A glutamine on a helix of the target, a peptidase inhibitor I78 family protein from Pseudooceanicola, sat at the centre of the site approached by this nanobody (VHH). The binding outcomes below come from computed structures and interface quality, and none was tested by experiment.

Target sequence: MKMTLGGALALMALAGCETTTTTVSQPADCGAAAMQVYLGQTFTQSMIPPGAEPVRVGGPTTAMTADFNPNRLTVLLDGEGKLEEAKCQ

Starting nanobody: QVQLVESGGGLAKPGGSLRLSCVATGTIFGINSMGWYRQAPGKDRELVAEITSDGSTKYADSVKGRFTISRDDAKNAVYLQMSDLKSEDTAVYYCNILLRRRRGGGTEFELYWGQGTRVTVSS

Predicted starting complex, target first:
């Protein structure tokens, strides 16, 4: 079982793509680096790089889930709605 | 599960009009901003329009004066009215919505994307 499947599975993975549209590449660092130029600015949704997924956005009083996800862009806003931090979490 | 479902794409002639719709379904306790993006073959996905929770809008320069974004929070929906269509508007159009899936007064929102609707403008 384990030793006979390597090459064939690579070909079968092509059938798993359901989309008929062009796709955007996932950012290497969940998208956090691209947001650093916006630190201190009033947050808008368009600051999030396309292809970042999953993404969560919260303010200073937000009780976010404690789970860790290195592929999730976590966007933290200050009390004025300005971008305070963007990280992979 | 929350899903964003786009509709309204299709074939148009230059100068024509299409209206795109995106409806969020599932259990939703709040909606923040909503947006439309597009991705032409071989190009990066780009912002087309965004509408904030207070109704403020932002448009890409290439669509200003031709496209109008609107929202209907009672229907959990965002729309894109496209007028004076040009061949360079040919792309797959995606909506995204920052929405809250958890009951309660928290300010945590999650970004969701639709699956896309194809718009083809052929001369």
């Amino acid at each position: 079982m384990k030793m006979t499947l390597g090459g064939a599975l690579a070909l079968m993975a092509l059938a798993g793509c359901e989309t008929t549209t062009t796709t955007v590449s996932q950012p290497a660092d969940c998208g956090a680096a691209a947001m650093q130029v916006y630190l201190g600015q009033t947050f808008t949704q368009s600051m999030i790089p396309p292809g970042a997924e999953p993404v969560r956005v919260g303010g200073p009083t937000t009780a976010m889930t404690a789970d860790f996800n290195p592929n999730r862009l976590t966007v933290l806003l200050d009390g004025e709605g300005k971008l305070e931090e963007a990280k992979c979490q | 599960q929350v899903q964003l479902v786009e509709s309204g794409g299709g074939l148009a002639k230059p100068g024509g009009s299409l209206r795109l719709s995106c409806v969020a379904t599932g259990t939703i306790f709040g909606i923040n901003s909503m947006g439309w993006y597009r991705q032409a073959p071989g190009k990066d996905r780009e912002l087309v329009a965004e509408i904030t929770s207070d109704g403020s809008t932002k448009y890409a320069d290439s669509v200003k004066g031709r496209f109008t974004i609107s929202r209907d929070d009672a229907k959990n929906a965002v729309y894109l009215q496209m007028s004076d269509l040009k061949s360079e508007d040919t792309a797959v159009y995606y909506c995204n919505i920052l929405l809250r899936r958890r009951r309660g007064g928290g300010t945590e929102f999650e970004l969701y994307w639709g699956q896309g609707t194809r718009v083809t403008v052929s001369s």

Numbering is sequential along each chain, rather than by an antibody scheme. The glutamine, target Q45, was hydrogen-bonded by binder S33, E50 and N96, while CDR3 paired with the target strand carrying V55 and V57. Each candidate was built on and compared with the reference, the best design so far, which was initially the starting nanobody.

## Candidate 1

S33T+E108Q+L111W ranked far lower. In CDR1, S33 had hydrogen-bonded to target Q45; in CDR3, E108 had rested on target T62 and M64, and L111 against Q45, I48 and V55. No reliable pose emerged. Tryptophan may have overfilled the leucine's space, though no change was isolated.

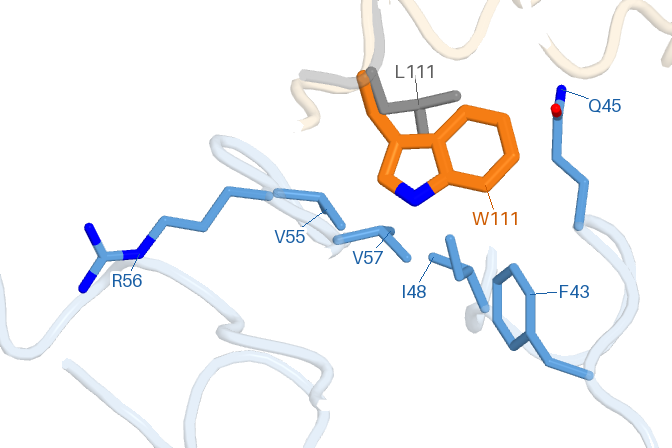
L111W overlaid on the earlier pose near target Q45, I48 and V55, with the old side chain gray, the new one orange and target residues blue. The close-ups each come from a single predicted structure, whose polar contacts are dashed; the description keeps to bonds found in a majority of the models.

## Candidate 2

S33T+G35S+L98P was a large predicted loss, with no dependable placement. Binder G35 in CDR1 had grazed target Q45, and L98 in CDR3 had leaned on target V57. Proline could have distorted CDR3, or the larger CDR1 residues could have crowded Q45.

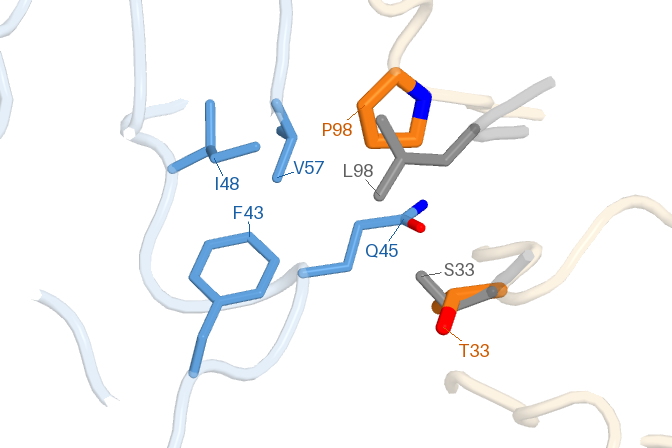
L98P and S33T overlaid on the earlier pose, with target F43, Q45 and V57.

## Candidate 3

L98I+E108V+L111A was expected to be a much weaker binder. These CDR3 changes reshaped the contact with target V57, shortened the side chain over T62 and M64, and removed most of the one meeting I48 and V55. The pose became uncertain, suggesting that hydrophobic character alone was insufficient.

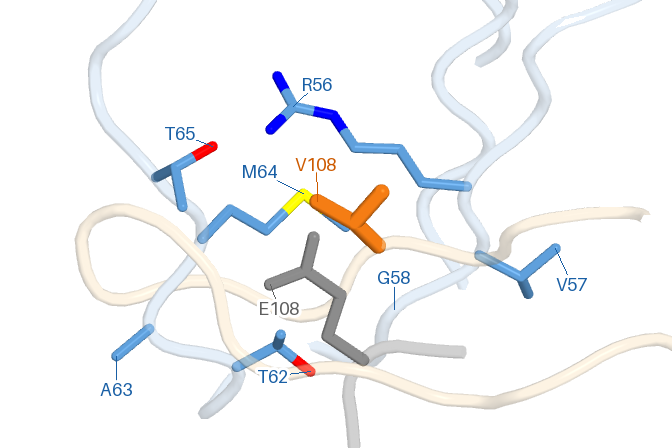
E108V overlaid on the earlier pose, near target T62 and M64.

## Candidate 4

L98S alone ranked far lower and left the binding mode unresolved. A small, polar serine probably could not cover target V57 as leucine had.

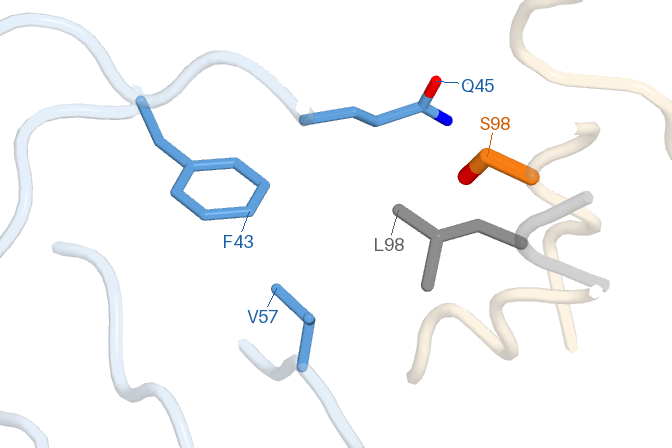
L98S beside target F43, Q45 and V57.

## Candidate 5

N32L+T107I+E108F brought a large predicted loss. Binder N32 in CDR1 had made no consistent contact, while T107 in CDR3 had hydrogen-bonded to target T62 and the G59 backbone. Isoleucine cannot make those side-chain bonds, but without a trustworthy pose its effect could not be separated from the other changes.

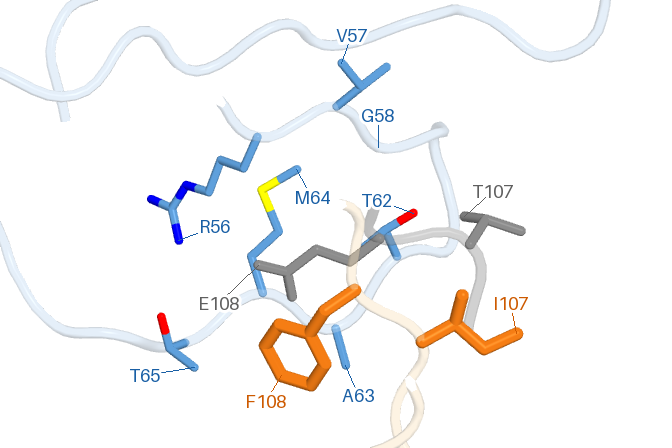
E108F and T107I overlaid on the earlier pose, near target R56, T62 and M64.

## Candidate 6

S33N+K58R+E108G ranked lower. Binder S33 and K58, the latter in CDR2, had hydrogen-bonded to target Q45 and S46 respectively. Longer replacements may have misaligned those bonds, while glycine removed the side chain lying on T62 and M64. The new arrangement was uncertain.

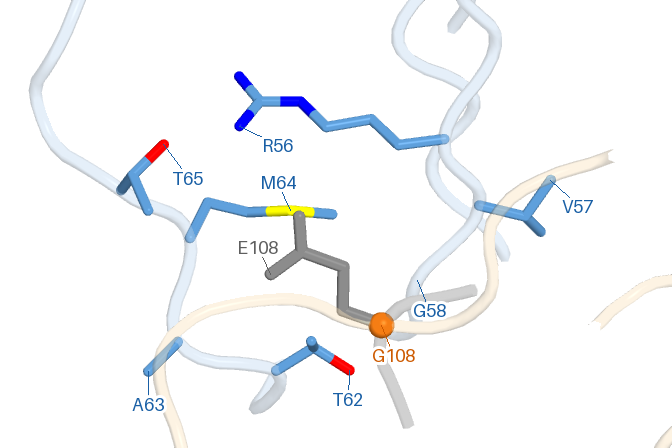
E108G beside target T62, A63 and M64.

## Candidate 7

With E50K, the nanobody was expected to be a much weaker binder and had no convincing pose. This CDR2 glutamate had hydrogen-bonded to the target S46 side chain and the backbone of Q45 and S46. Lysine reverses the charge and cannot accept such bonds, which probably cost the grip on the helix.

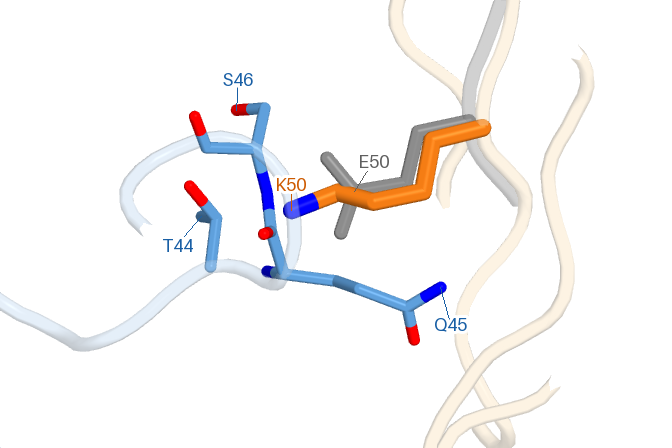
E50K overlaid on the earlier pose, with target T44, Q45 and S46.

## Candidate 8

L111Q was a large predicted loss. The leucine had nestled against target Q45, I48 and V55 while its backbone bonded to V55. Glutamine offers similar bulk, so its polar amide probably suited this largely hydrophobic spot poorly. No reliable pose remained.

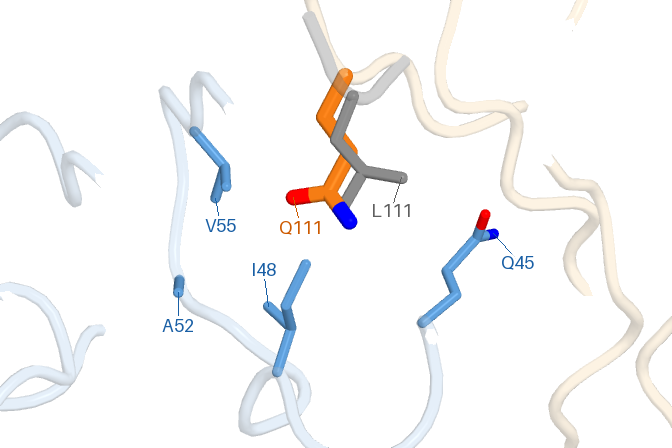
L111Q overlaid on the earlier pose, among target Q45, I48 and V55.

## Candidate 9

L98V+R102Y+F109T ranked far lower, without a settled pose. In CDR3, R102 had hydrogen-bonded to the target A63 backbone, and F109 had paired backbone to backbone with V57. Threonine could in principle keep that pairing, so the lost aromatic ring, the lost arginine or the shorter reach of V98 might have mattered.

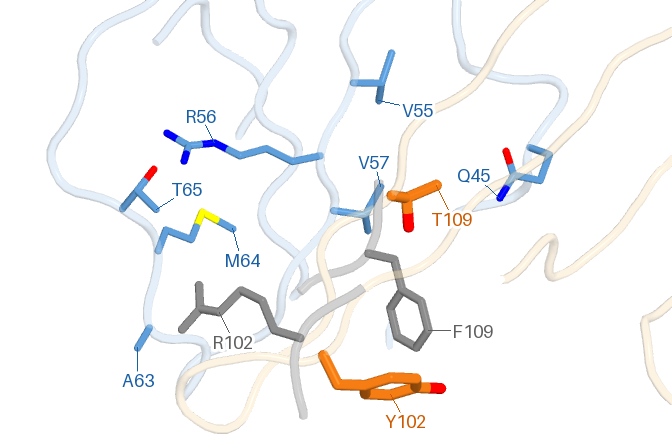
R102Y and F109T near target V57, A63 and M64.

## Candidate 10

L111G was expected to bind much more weakly and could not be placed with confidence. Glycine removed the side chain meeting target I48 and V55 and may have loosened the strand pairing. Together with L111Q, this suggested a need for nonpolar bulk here.

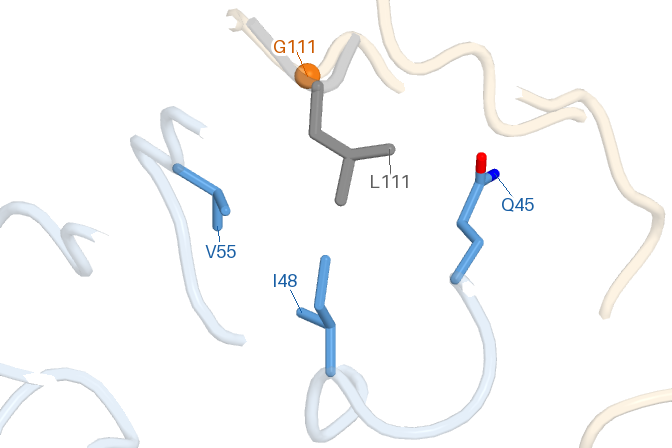
L111G overlaid on the earlier pose, with target Q45, I48 and V55.

## Candidate 11

A large predicted loss followed G35T+L98R+E110W. Binder G35 had only brushed target Q45, as E110 in CDR3 had V55 and R56. Both grew bulkier, and arginine brought charge to the hydrophobic contact with V57. Any of these could explain the unresolved pose.

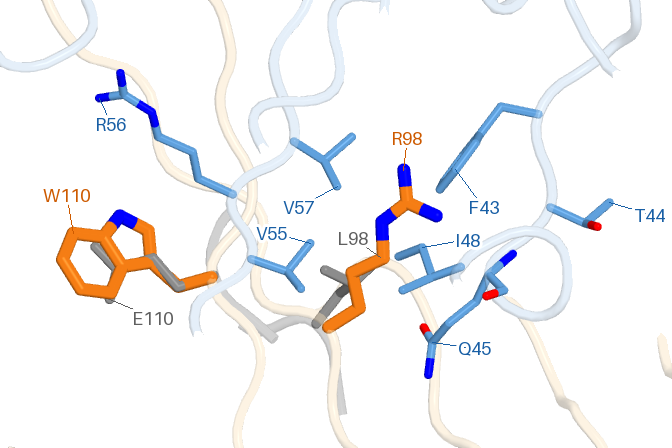
E110W and L98R overlaid on the earlier pose, near target Q45, V55, R56 and V57.

## Candidate 12

D54G+G106S+E108F ranked higher and became the reference. Binder F108 lay against target R56, whereas the glutamate had met T62 and M64. S106 in CDR3 newly grazed T62, position 54 in CDR2 still had no regular contact, and T107 lost its bonds to G59 and T62.

An aromatic ring suits the flat face of an arginine, making F108 a plausible contributor. However, E108F had also been part of candidate 5's predicted loss, so the accompanying changes mattered.

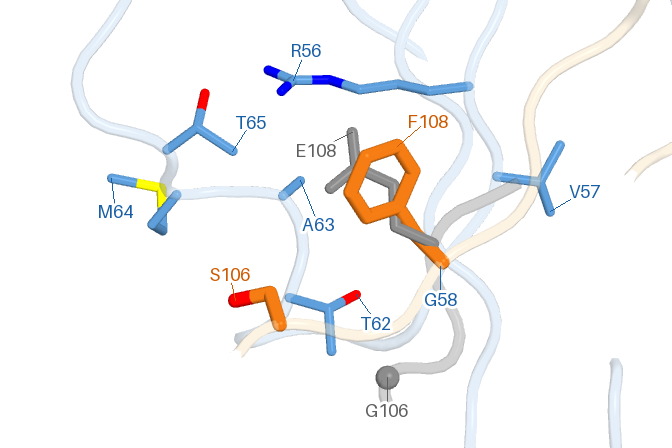
E108F and G106S near target R56, T62 and M64.

## Candidate 13

N32F+R101I was expected to be a stronger binder, and both changes were carried forward. Where asparagine had made no lasting contact, binder F32 reached target F43 and L77. Position 101 in CDR3 had no stable contact before or after, and framework Y37 lost its contact with target P50. Covering the hydrophobic patch was the likeliest benefit, although N32F was not tested alone.

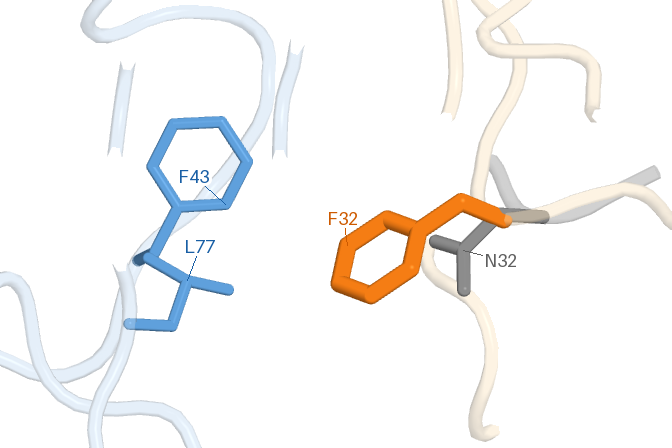
N32F beside target F43 and L77.

## Candidate 14

F32W+E50H+L98F ranked far lower, with no credible pose. In the reference, binder F32 met target F43 and L77, L98 met F43, Q45 and V57, and E50 bonded to S46. Larger rings may have competed for room around F43, and histidine may not have reproduced the carboxylate's bonds.

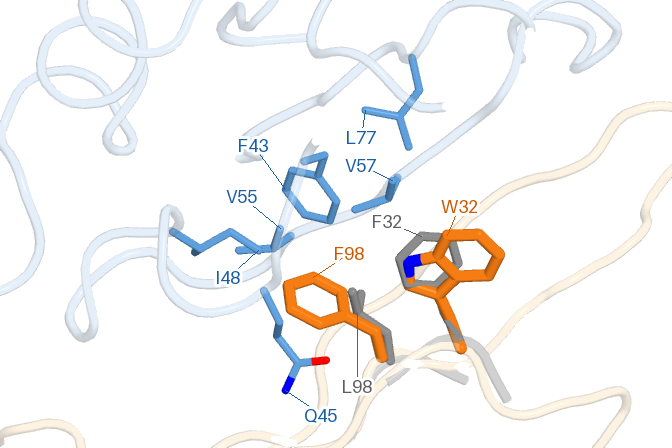
L98F and F32W overlaid on the earlier pose, near target F43, V57 and L77.

## Candidate 15

T107G was a predicted gain and gave the new reference. Binder T107 had by then regained its hydrogen bond to target T62, which glycine only skimmed. That lost bond does not explain the gain; a more flexible backbone may have helped neighbouring F108 settle.

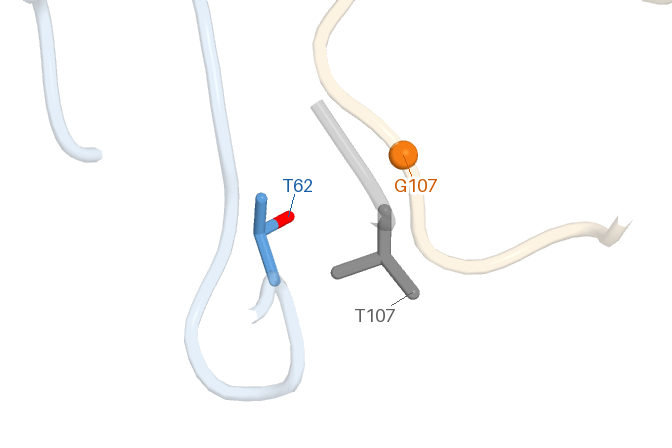
T107G beside target T62.

## Candidate 16

F32R+L98Q+F108M was expected to be a much weaker binder. Binder F108 had spread across target R56, V57, G58, T62, M64, T74 and L76. Flexible methionine replaced that ring, while charged and polar side chains replaced those covering F43. No dependable pose was found, and the changes' effects could not be separated.

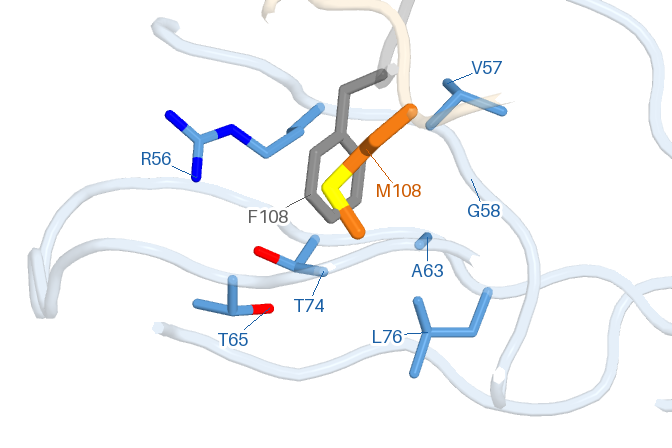
F108M near target R56, V57, T74 and L76.

## Best design and the target's preferences

Candidate 15 was the best overall, carrying N32F+D54G+R101I+G106S+T107G+E108F. It ranked far higher than the start, and its interface was predicted with confidence.

Final nanobody: QVQLVESGGGLAKPGGSLRLSCVATGTIFGIFSMGWYRQAPGKDRELVAEITSGGSTKYADSVKGRFTISRDDAKNAVYLQMSDLKSEDTAVYYCNILLRIRRGGSGFFELYWGQGTRVTVSS

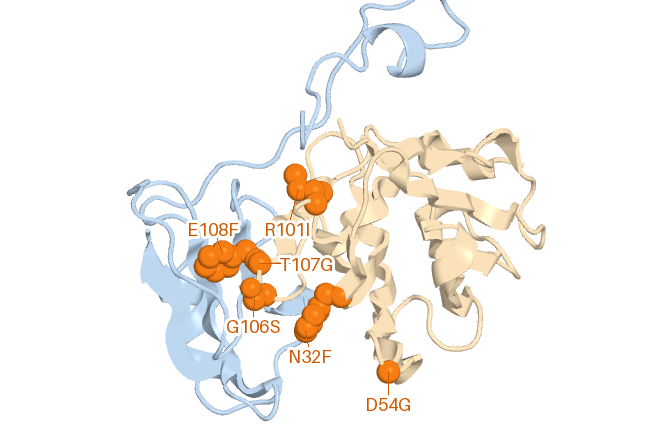
The final complex, with the target pale blue, the binder pale orange and side chains that differ from the start as orange spheres.

The predictions favored a polar grip on the target helix, with binder S33 and N96 bonding to Q45 and the E50 carboxylate bonding to T44, S46 and the helix backbone. Beside it, they favored leucine at binder 98, over target F43 and V57, and at 111, against I48 and V55. The backbones of binder F109 and L111 paired with the target strand, and framework Q39, R45, L47 and W113 added peripheral contacts.

The higher-ranking designs placed phenylalanine at binder 32, on target F43 and L77, and at 108, over the surface around R56, though neither was tested alone. Glycine was preferred to threonine at 107.

The clearest changes to avoid, by these predictions, were a positive charge at binder 50, a small polar residue at 98, and a polar or missing side chain at 111. Every other replacement at those positions also ranked lower, but only in combination with further changes.